# Designing a nanobody against D,D-heptose 1,7-bisphosphate phosphatase

The target is D,D-heptose 1,7-bisphosphate phosphatase, an enzyme of bacterial heptose biosynthesis. Its site is largely hydrophobic, combining helix residues such as Ala36, Ile39, Leu40, Leu43 and Ile134 with strand residues Leu6, Ile125 and Val127. Polar residues include Lys2, Asn32, Asp129 and Lys138.

Target sequence: MKTLFLDRDGVINKKIENDYVRNWEQFEFLPNVIEALKILNSLFDRIIIVTNQRGIGRKLMTEKDLEVIHKNMLSVLSKENIKIDKIYYCPHDYKKEICNCRKPKIGMALQAKKDFPDIDFRNSIMVGDSLSDIEFGKKLE

Starting nanobody (VHH): DVQLVESGGGLVQPGGSLRLSCAASESNFSIHSYAWYRQGPGEQRELVAVIFNNGTTKYADSVKGRFTISRDNAKNMVYLLMSNLRPEDTAVYYCNRLFGGPWGQGTQVTVSS

Here is the predicted structure of the unmutated complex.
């Protein structure tokens, strides 16, 4: 099974400089994302989003806020016949806590493997916009 | 912001070859995935080939076996080698990030006898 791991911020939606997407009104799809995702649905058996969401650990937003953002994002994508199989997020503030889920650590990929046992990391690709995403991808190889 | 400049298009006879180039002006070129797209007359833009950040490539069925995408991370370049060209390959060809980049002007490829 070919799995695409995909970052959210800076890949699907526009990043907010020195801040976080805290609500749906702040979420803006990047140009060409819908068209890219349609094509990627045909090239991969599974698309899984893995996103660091430190704003939650910093208490600048809640997990419920993130749930609303993702519900609305998925509603838009579903209307375009785009399937996202699962979204994983790391809510932790790395300055206050130790966790295994913040990229480039691979805890979110390991959870995905538990939820989808036929994931083969050797047939997986990670697409992101930062060095932590690249390191995440390399650790899966 | 990223800026992408396509070049290398032209007029070629059926069966001919062209090599397209894409110069990307961005600081973290090697971490991004890139694609070539094309738009024929009266058609929607379609993805032709993808090269991921890890070097893996994928192609549209219509060009598989004839086109080769490659990248040079030292020069911030993406290439598309087109072989055995057909009239239906006539289009404006665009290079872009797989996600979120702006569109350039493209480069025209015309395949005509």
């Amino acid at each position: 099974m070919k799995t695409l791991f995909l970052d959210r911020d800076g890949v699907i939606n526009k990043k907010i400089e020195n801040d976080y997407v805290r609500n749906w009104e702040q979420f803006e799809f990047l140009p060409n994302v819908i068209e890219a995702l349609k094509i990627l649905n045909s090239l991969f058996d599974r698309i899984i989003i893995v996103t660091n969401q430190r704003g939650i650990g910093r208490k600048l937003m809640t997990e419920k806020d993130l749930e609303v953002i993702h519900k609305n994002m998925l509603s838009v994508l579903s209307k375009e016949n785009i399937k996202i199989d699962k979204i994983y997020y790391c809510p932790h503030d790395y300055k206050k806590e130790i966790c295994n889920c913040r990229k480039p650590k691979i805890g979110m990929a390991l959870q995905a493997k538990k939820d989808f046992p036929d994931i083969d990391f050797r047939n997986s690709i990670m697409v992101g916009d930062s060095l932590s995403d690249i390191e995440f991808g390399k650790k899966l190889e | 912001d990223v800026q992408l400049v396509e070049s290398g298009g032209g007029l070629v006879q059926p069966g001919g070859s062209l090599r397209l180039s894409c110069a990307a002006s961005e600081s973290n070129f090697s971490i991004h995935s890139y694609a070539w797209y094309r738009q024929g007359p009266g058609e929607q833009r379609e993805l032709v080939a993808v090269i991921f950040n890890n070097g893996t490539t994928k192609y549209a069925d219509s060009v598989k076996g004839r086109f080769t995408i490659s990248r040079d991370n030292a020069k911030n370049m993406v290439y598309l080698l087109m072989s055995n060209l057909r009239p239906e390959d006539t289009a404006v060809y665009y290079c872009n990030r797989l996600f979120g980049g702006p569109w350039g002007q493209g480069t025209q490829v015309t395949v005509s006898s």

All structures here are predictions, and every outcome is computed from them rather than measured. Numbering runs sequentially along each chain, without an antibody numbering scheme. Mutations are always in the binder, and each design is made from and compared with the template, the best design so far.

Initially, the binder's Phe99 (CDR3) nestles among hydrophobic target residues from Leu6 to Val127. Its Phe52 (CDR2) lies against the target's Leu40, Phe44, Ile125 and Val127, and its Ile31 (CDR1) against Asp129, Ser130 and Ile134.

## Design 1

Problem: What do F52V and N53T in CDR2 do together with L98I in CDR3?

Solution: The design ranks lower. Val52 only grazes the target's Ile125, Thr53 loses Ile134, and Ile98 keeps little contact with Leu40. The binder shifts. These beta-branched side chains probably reach the surface poorly, though their effects cannot be separated.

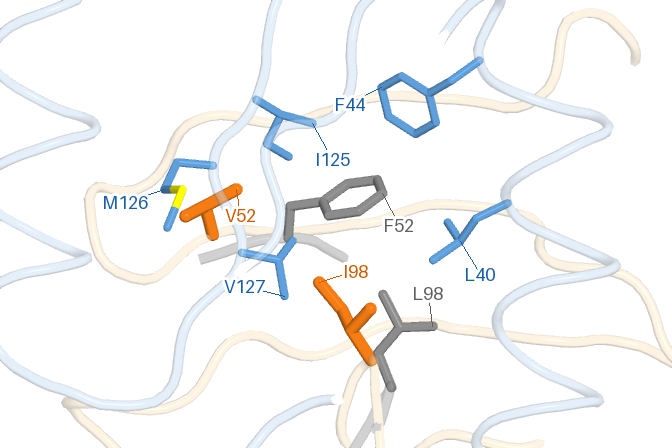
F52V and L98I near target Leu40, Phe44, Ile125 and Val127, with old side chains gray, new ones orange and target residues blue. These views use one predicted model apiece and draw its polar contacts as dashes; the text goes by what most predictions agree on, which may be fewer bonds.

## Design 2

Problem: How does I31L fare with N54R in CDR2?

Solution: The calculation disfavors the pair. Leu31 keeps the target's Ile134 but trades Asp129 and Ser130 for Leu131. Arg54 leaves faint contacts with Ile125 and Glu141 to lie against the target's Lys138, where neighboring positive charges may be costly.

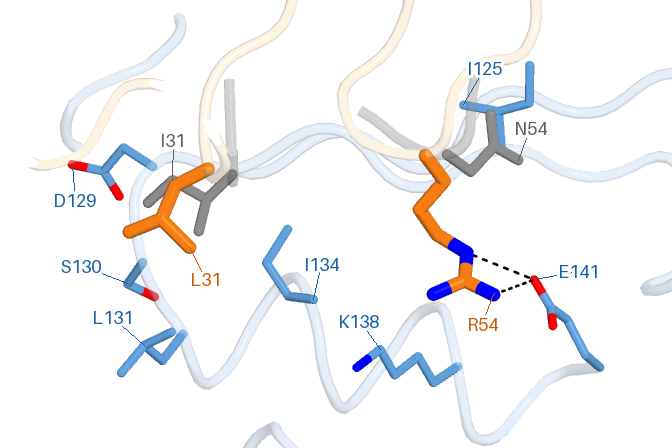
I31L and N54R with target Leu131, Ile134, Lys138 and Glu141.

## Design 3

Problem: What follows from N53S in CDR2 and G101T in CDR3?

Solution: This design ranks higher and becomes the template. Ser53 only brushes the target's Met126 and Ile134, whereas Asn53 rested on Ile134. Thr101 keeps glycine's backbone hydrogen bond to the target's Asn32. The contacts do not explain the gain.

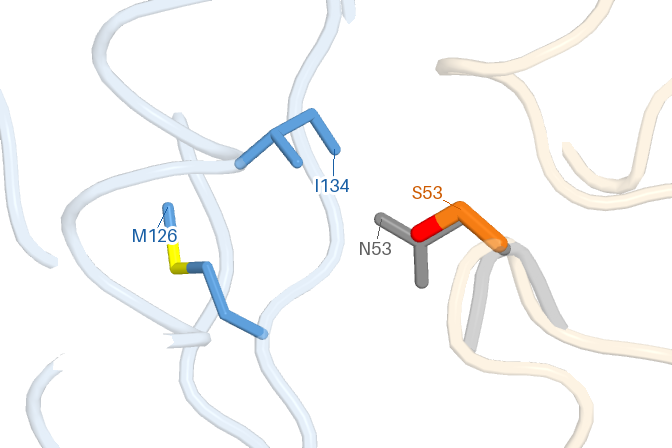
N53S beside target Met126 and Ile134.

## Design 4

Problem: What happens with two aspartates, I31D and N96D?

Solution: The ranking falls sharply. Asp31 forms a salt bridge with the target's Lys138 and keeps Ile134, but leaves Asp129 and Ser130. Asp96, in CDR3, loses a faint contact with Asn32. The binder moves, and its Phe52 loses Leu40. One salt bridge apparently cannot offset the lost packing.

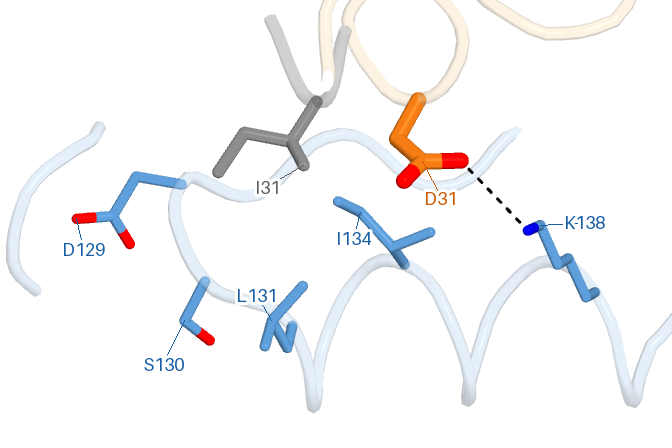
I31D with target Asp129, Ile134 and Lys138.

## Design 5

Problem: How does I31M perform with the reversion S53N?

Solution: It ranks lower. Flexible Met31 retains the target's Ser130 and Ile134 but not Asp129, while Asn53 touches as lightly as serine. The loss may lie elsewhere, since the binder's Phe52 leaves Leu40 and its Gly100 loses a backbone hydrogen bond to Pro31.

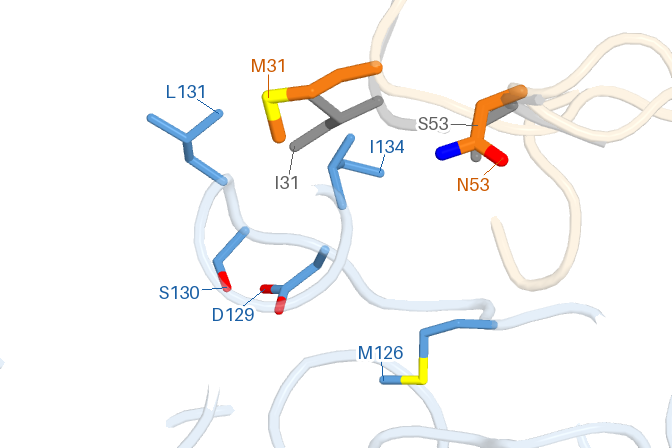
I31M and S53N near target Met126, Ser130 and Ile134.

## Design 6

Problem: What does F52L do alone?

Solution: The calculation disfavors it. Leu52 keeps the target's Phe44 and Ile125 and gains Leu43, but gives up Leu40 and Val127. The binder repositions, taking CDR1 off Asp129 and Ser130. In this setting, the smaller side chain seems to fill the patch less well.

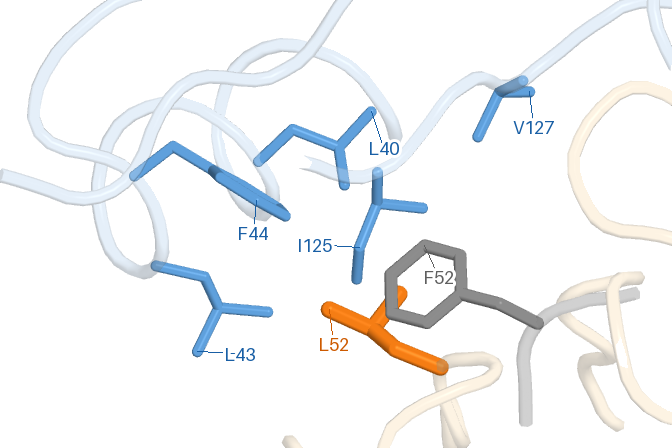
F52L among target Leu40, Leu43, Phe44, Ile125 and Val127.

## Design 7

Problem: What comes of Y34R in CDR1 with T56E in CDR2?

Solution: The pair ranks lower. Binder position 34 makes no lasting target contact before or after. Glu56 rests on the target's Ile125 as threonine did, placing a charge against a hydrophobic residue. That may hurt, as may the binder's Phe52 slipping off Leu40.

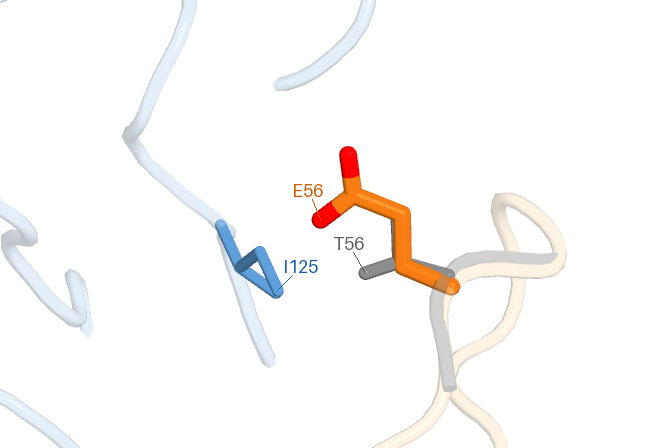
T56E beside target Ile125.

## Design 8

Problem: How do I31Y, T56M and G100R work together?

Solution: The combination is disfavored. In a shifted pose, Tyr31 lies on the target's Ile134 and Lys138, and Met56 moves from Ile125 to Lys2 and Phe44. Arg100, in CDR3, loses glycine's backbone hydrogen bond to Pro31, and the binder's Phe52 leaves Val127. These losses may outweigh the new packing.

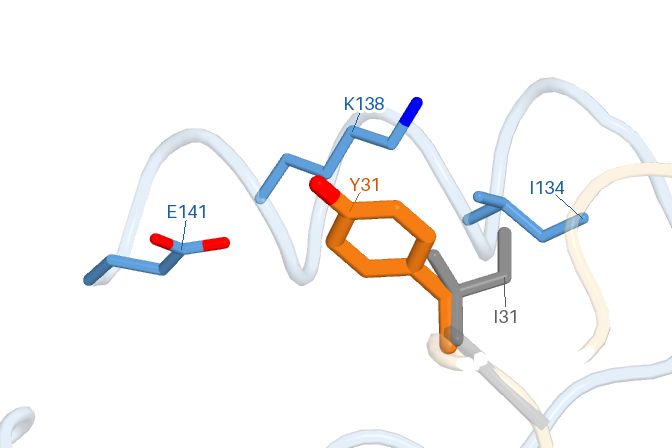
I31Y with target Ile134, Lys138 and Glu141, the old binder laid onto the new pose.

## Design 9

Problem: What about I31Y, F52L and T56M?

Solution: This trio ranks higher and is the new template. The binder shifts, and Tyr31 trades the target's Asp129 and Ser130 for Ile134 and Lys138 alone. Leu52 swaps Val127 for Leu43 while keeping Leu40, Phe44 and Ile125. Met56 leaves Ile125 for Lys2 and Leu43.

The binder's Asn28 also gains a hydrogen bond to Lys138, and its Lys58 escapes the like charge of Lys2. Because F52L alone ranks lower, the mutations probably depend on one another.

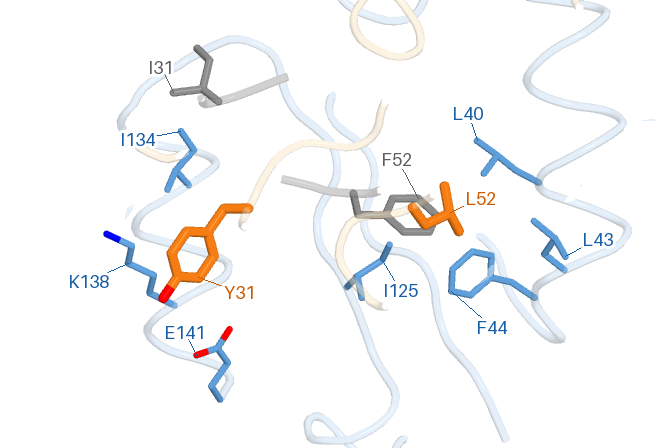
F52L and I31Y with target Leu40, Leu43, Phe44, Ile125, Ile134 and Lys138.

## Design 10

Problem: What is the effect of adding a hydroxyl through F99Y?

Solution: The design ranks far lower. Tyr99 hydrogen-bonds to the backbone of the target's Gly128 and keeps Val11 and Val127, but abandons Leu6, Val33, Ala36, Leu37 and Leu40. The polar tip likely draws the ring out of its hydrophobic pocket.

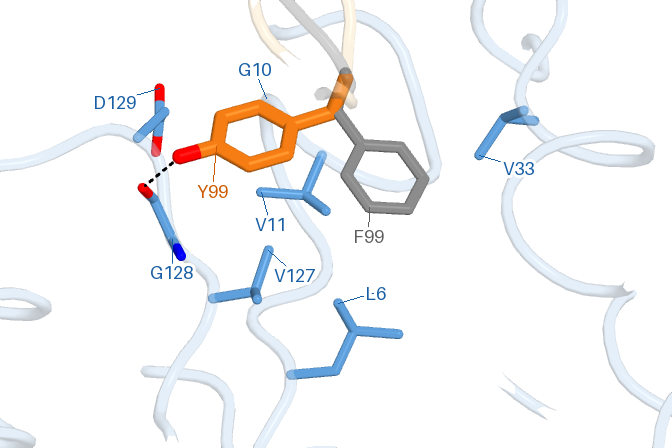
F99Y among target Leu6, Val11, Val33, Val127 and Gly128.

## Design 11

Problem: How do S53T, T57G and L98N fare?

Solution: They are strongly disfavored, and no reliable binding arrangement is predicted. In the template, Ser53 and Thr57 only skim the target's Ile125 and Leu43, while Leu98 sits on Leu40. Making that hydrophobic contact polar is a plausible cause, although the CDR2 mutations may contribute.

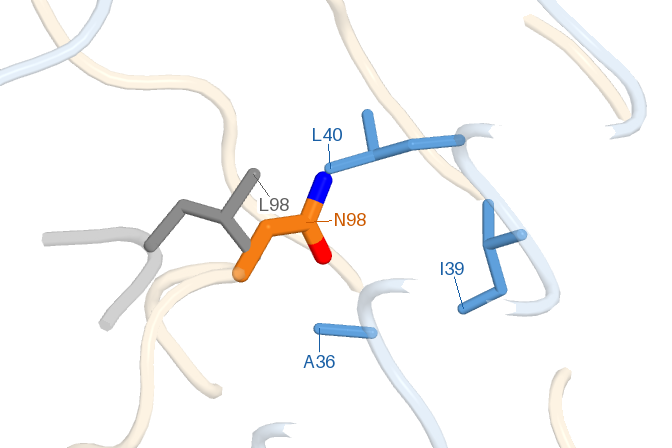
L98N near target Ala36, Ile39 and Leu40.

## Design 12

Problem: What does G100R do on the present template?

Solution: It is favored and is carried forward. Neither Gly100 nor Arg100 holds a steady target contact here. However, the binder's framework Arg45 gains a hydrogen bond to Asn32, and its Thr101 settles on Pro31. The benefit is probably indirect, perhaps through the shape of CDR3. This design differs from Design 8 only by F52L, so leucine is preferred in this setting.

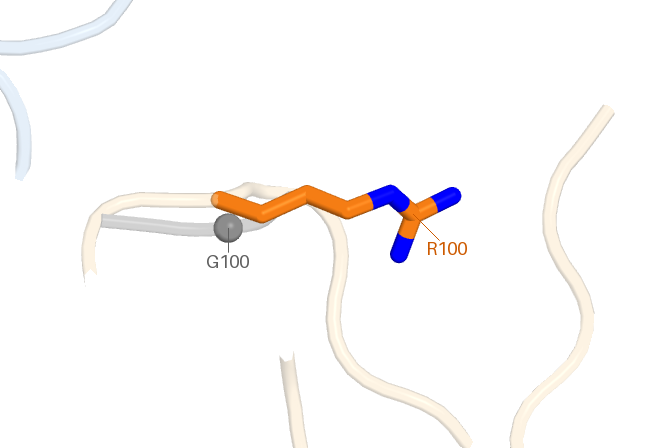
G100R, with no target residue close enough to be drawn.

## Design 13

Problem: How does K58V in CDR2 compare?

Solution: It ranks lower. Val58 contacts the target's Ile39 and Leu43 just as lysine does, but the binder's Asn28 and Arg45 each lose a hydrogen bond. Its Glu46 also approaches the target's like-charged Glu35. The shorter side chain may seat the binder slightly differently.

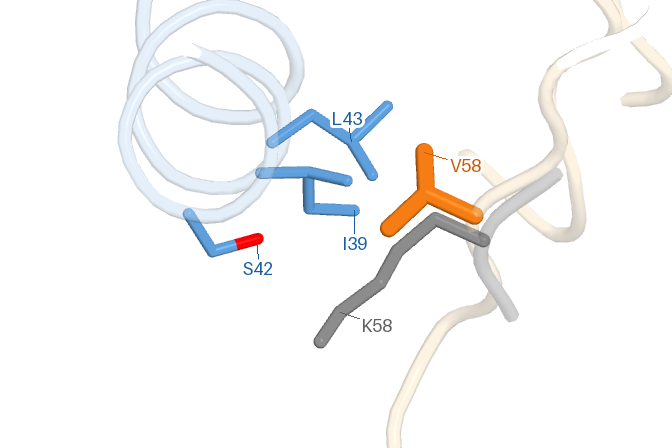
K58V beside target Ile39, Ser42 and Leu43.

## Design 14

Problem: What results from L98K alone?

Solution: The calculation strongly disfavors it, and the binder cannot be placed with confidence. Leu98 had rested on the target's Leu40. Lysine would probably bury a charge there, in keeping with the poor result of the design containing Asn98.

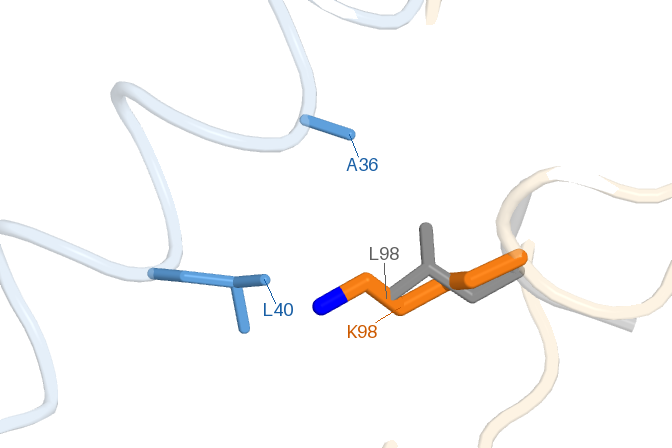
L98K near target Ala36 and Leu40, the variant laid onto the earlier design's pose.

## Design 15

Problem: What do Y31I, M56A and L98I do together?

Solution: The design ranks much lower. Ile31 exchanges the target's Ile134 and Lys138 for Leu131, Ala56 loses Lys2 and Leu43, and Ile98 moves from Leu40 to Val127. The binder shifts, and its Arg45 releases Asn32. Several supports go at once, so no single mutation can be blamed.

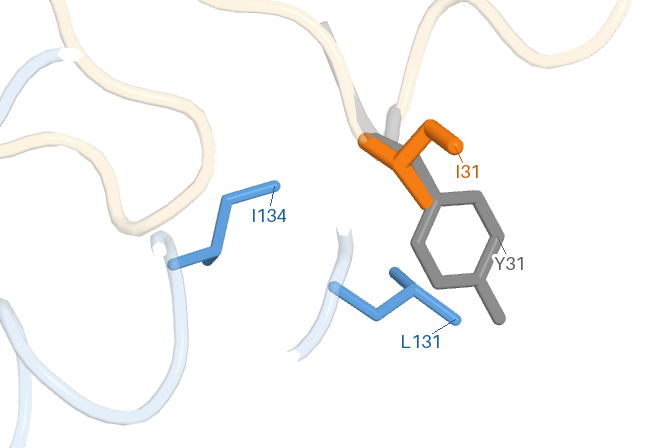
Y31I with target Leu131 and Ile134, the old binder laid onto the new pose.

## Design 16

Problem: How does Y31R fare with K58F?

Solution: The ranking is about level, and the template stays. Arg31 keeps the target's Ile134 and Lys138 and adds a salt bridge to Glu141. Phe58 preserves the contacts with Ile39 and Leu43. The binder's Asn28 loses its hydrogen bond to Lys138, so gains and losses may cancel.

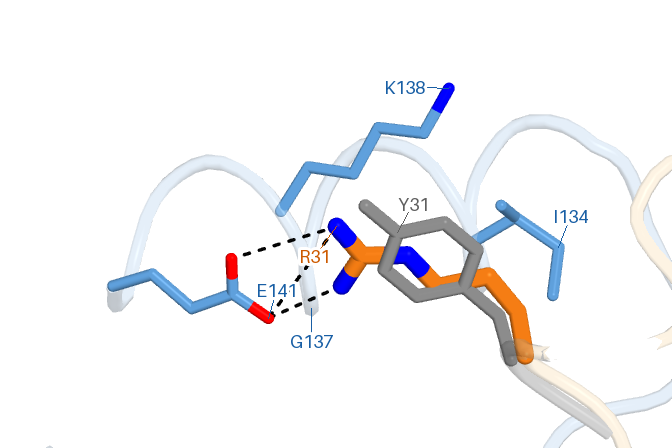
Y31R with target Ile134, Lys138 and Glu141.

## The final design

Design 12 is the best overall, carrying I31Y, F52L, N53S, T56M, G100R and G101T. It ranks far above the start, and its interface is predicted with confidence.

Final sequence: DVQLVESGGGLVQPGGSLRLSCAASESNFSYHSYAWYRQGPGEQRELVAVILSNGMTKYADSVKGRFTISRDNAKNMVYLLMSNLRPEDTAVYYCNRLFRTPWGQGTQVTVSS

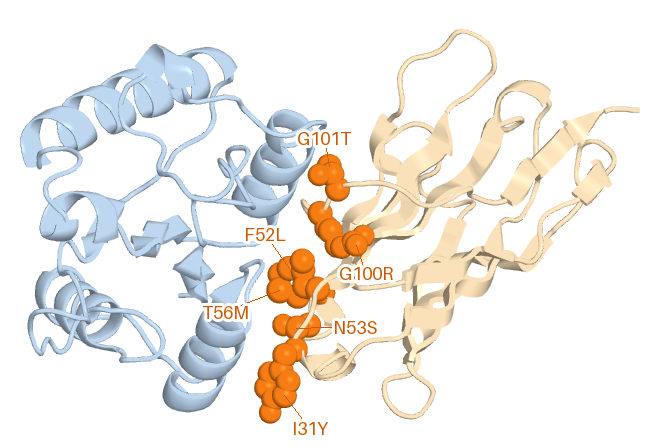
The final complex, target pale blue and binder pale orange, with side chains that differ from the start as orange spheres.

## What this target wants

The predictions favor a hydrophobic center in CDR3, with binder Phe99 in the pocket around the target's Leu6, Val33, Leu37 and Val127, and binder Leu98 on Leu40. In CDR2, they favor Leu52 on the target's Leu40, Leu43, Phe44 and Ile125, but only in company with Tyr31 and Met56.

Long or large side chains appear to suit the edges. Binder Tyr31 covers the target's Ile134 and Lys138, and binder Lys58 covers Ile39 and Leu43, with Arg31 and Phe58 tolerated as a pair. Binder Arg100 helps without steady contact, while Asn28 and Arg45 supply hydrogen bonds to the target's Lys138 and Asn32.

The calculations argue against a hydroxyl at binder position 99, a charge at 98 and valine at 58. Designs with asparagine or isoleucine at 98 also rank lower, though always alongside other mutations. A new polar bond is not predicted to repay lost hydrophobic packing, and a mutation disfavored on one template can be favored on another.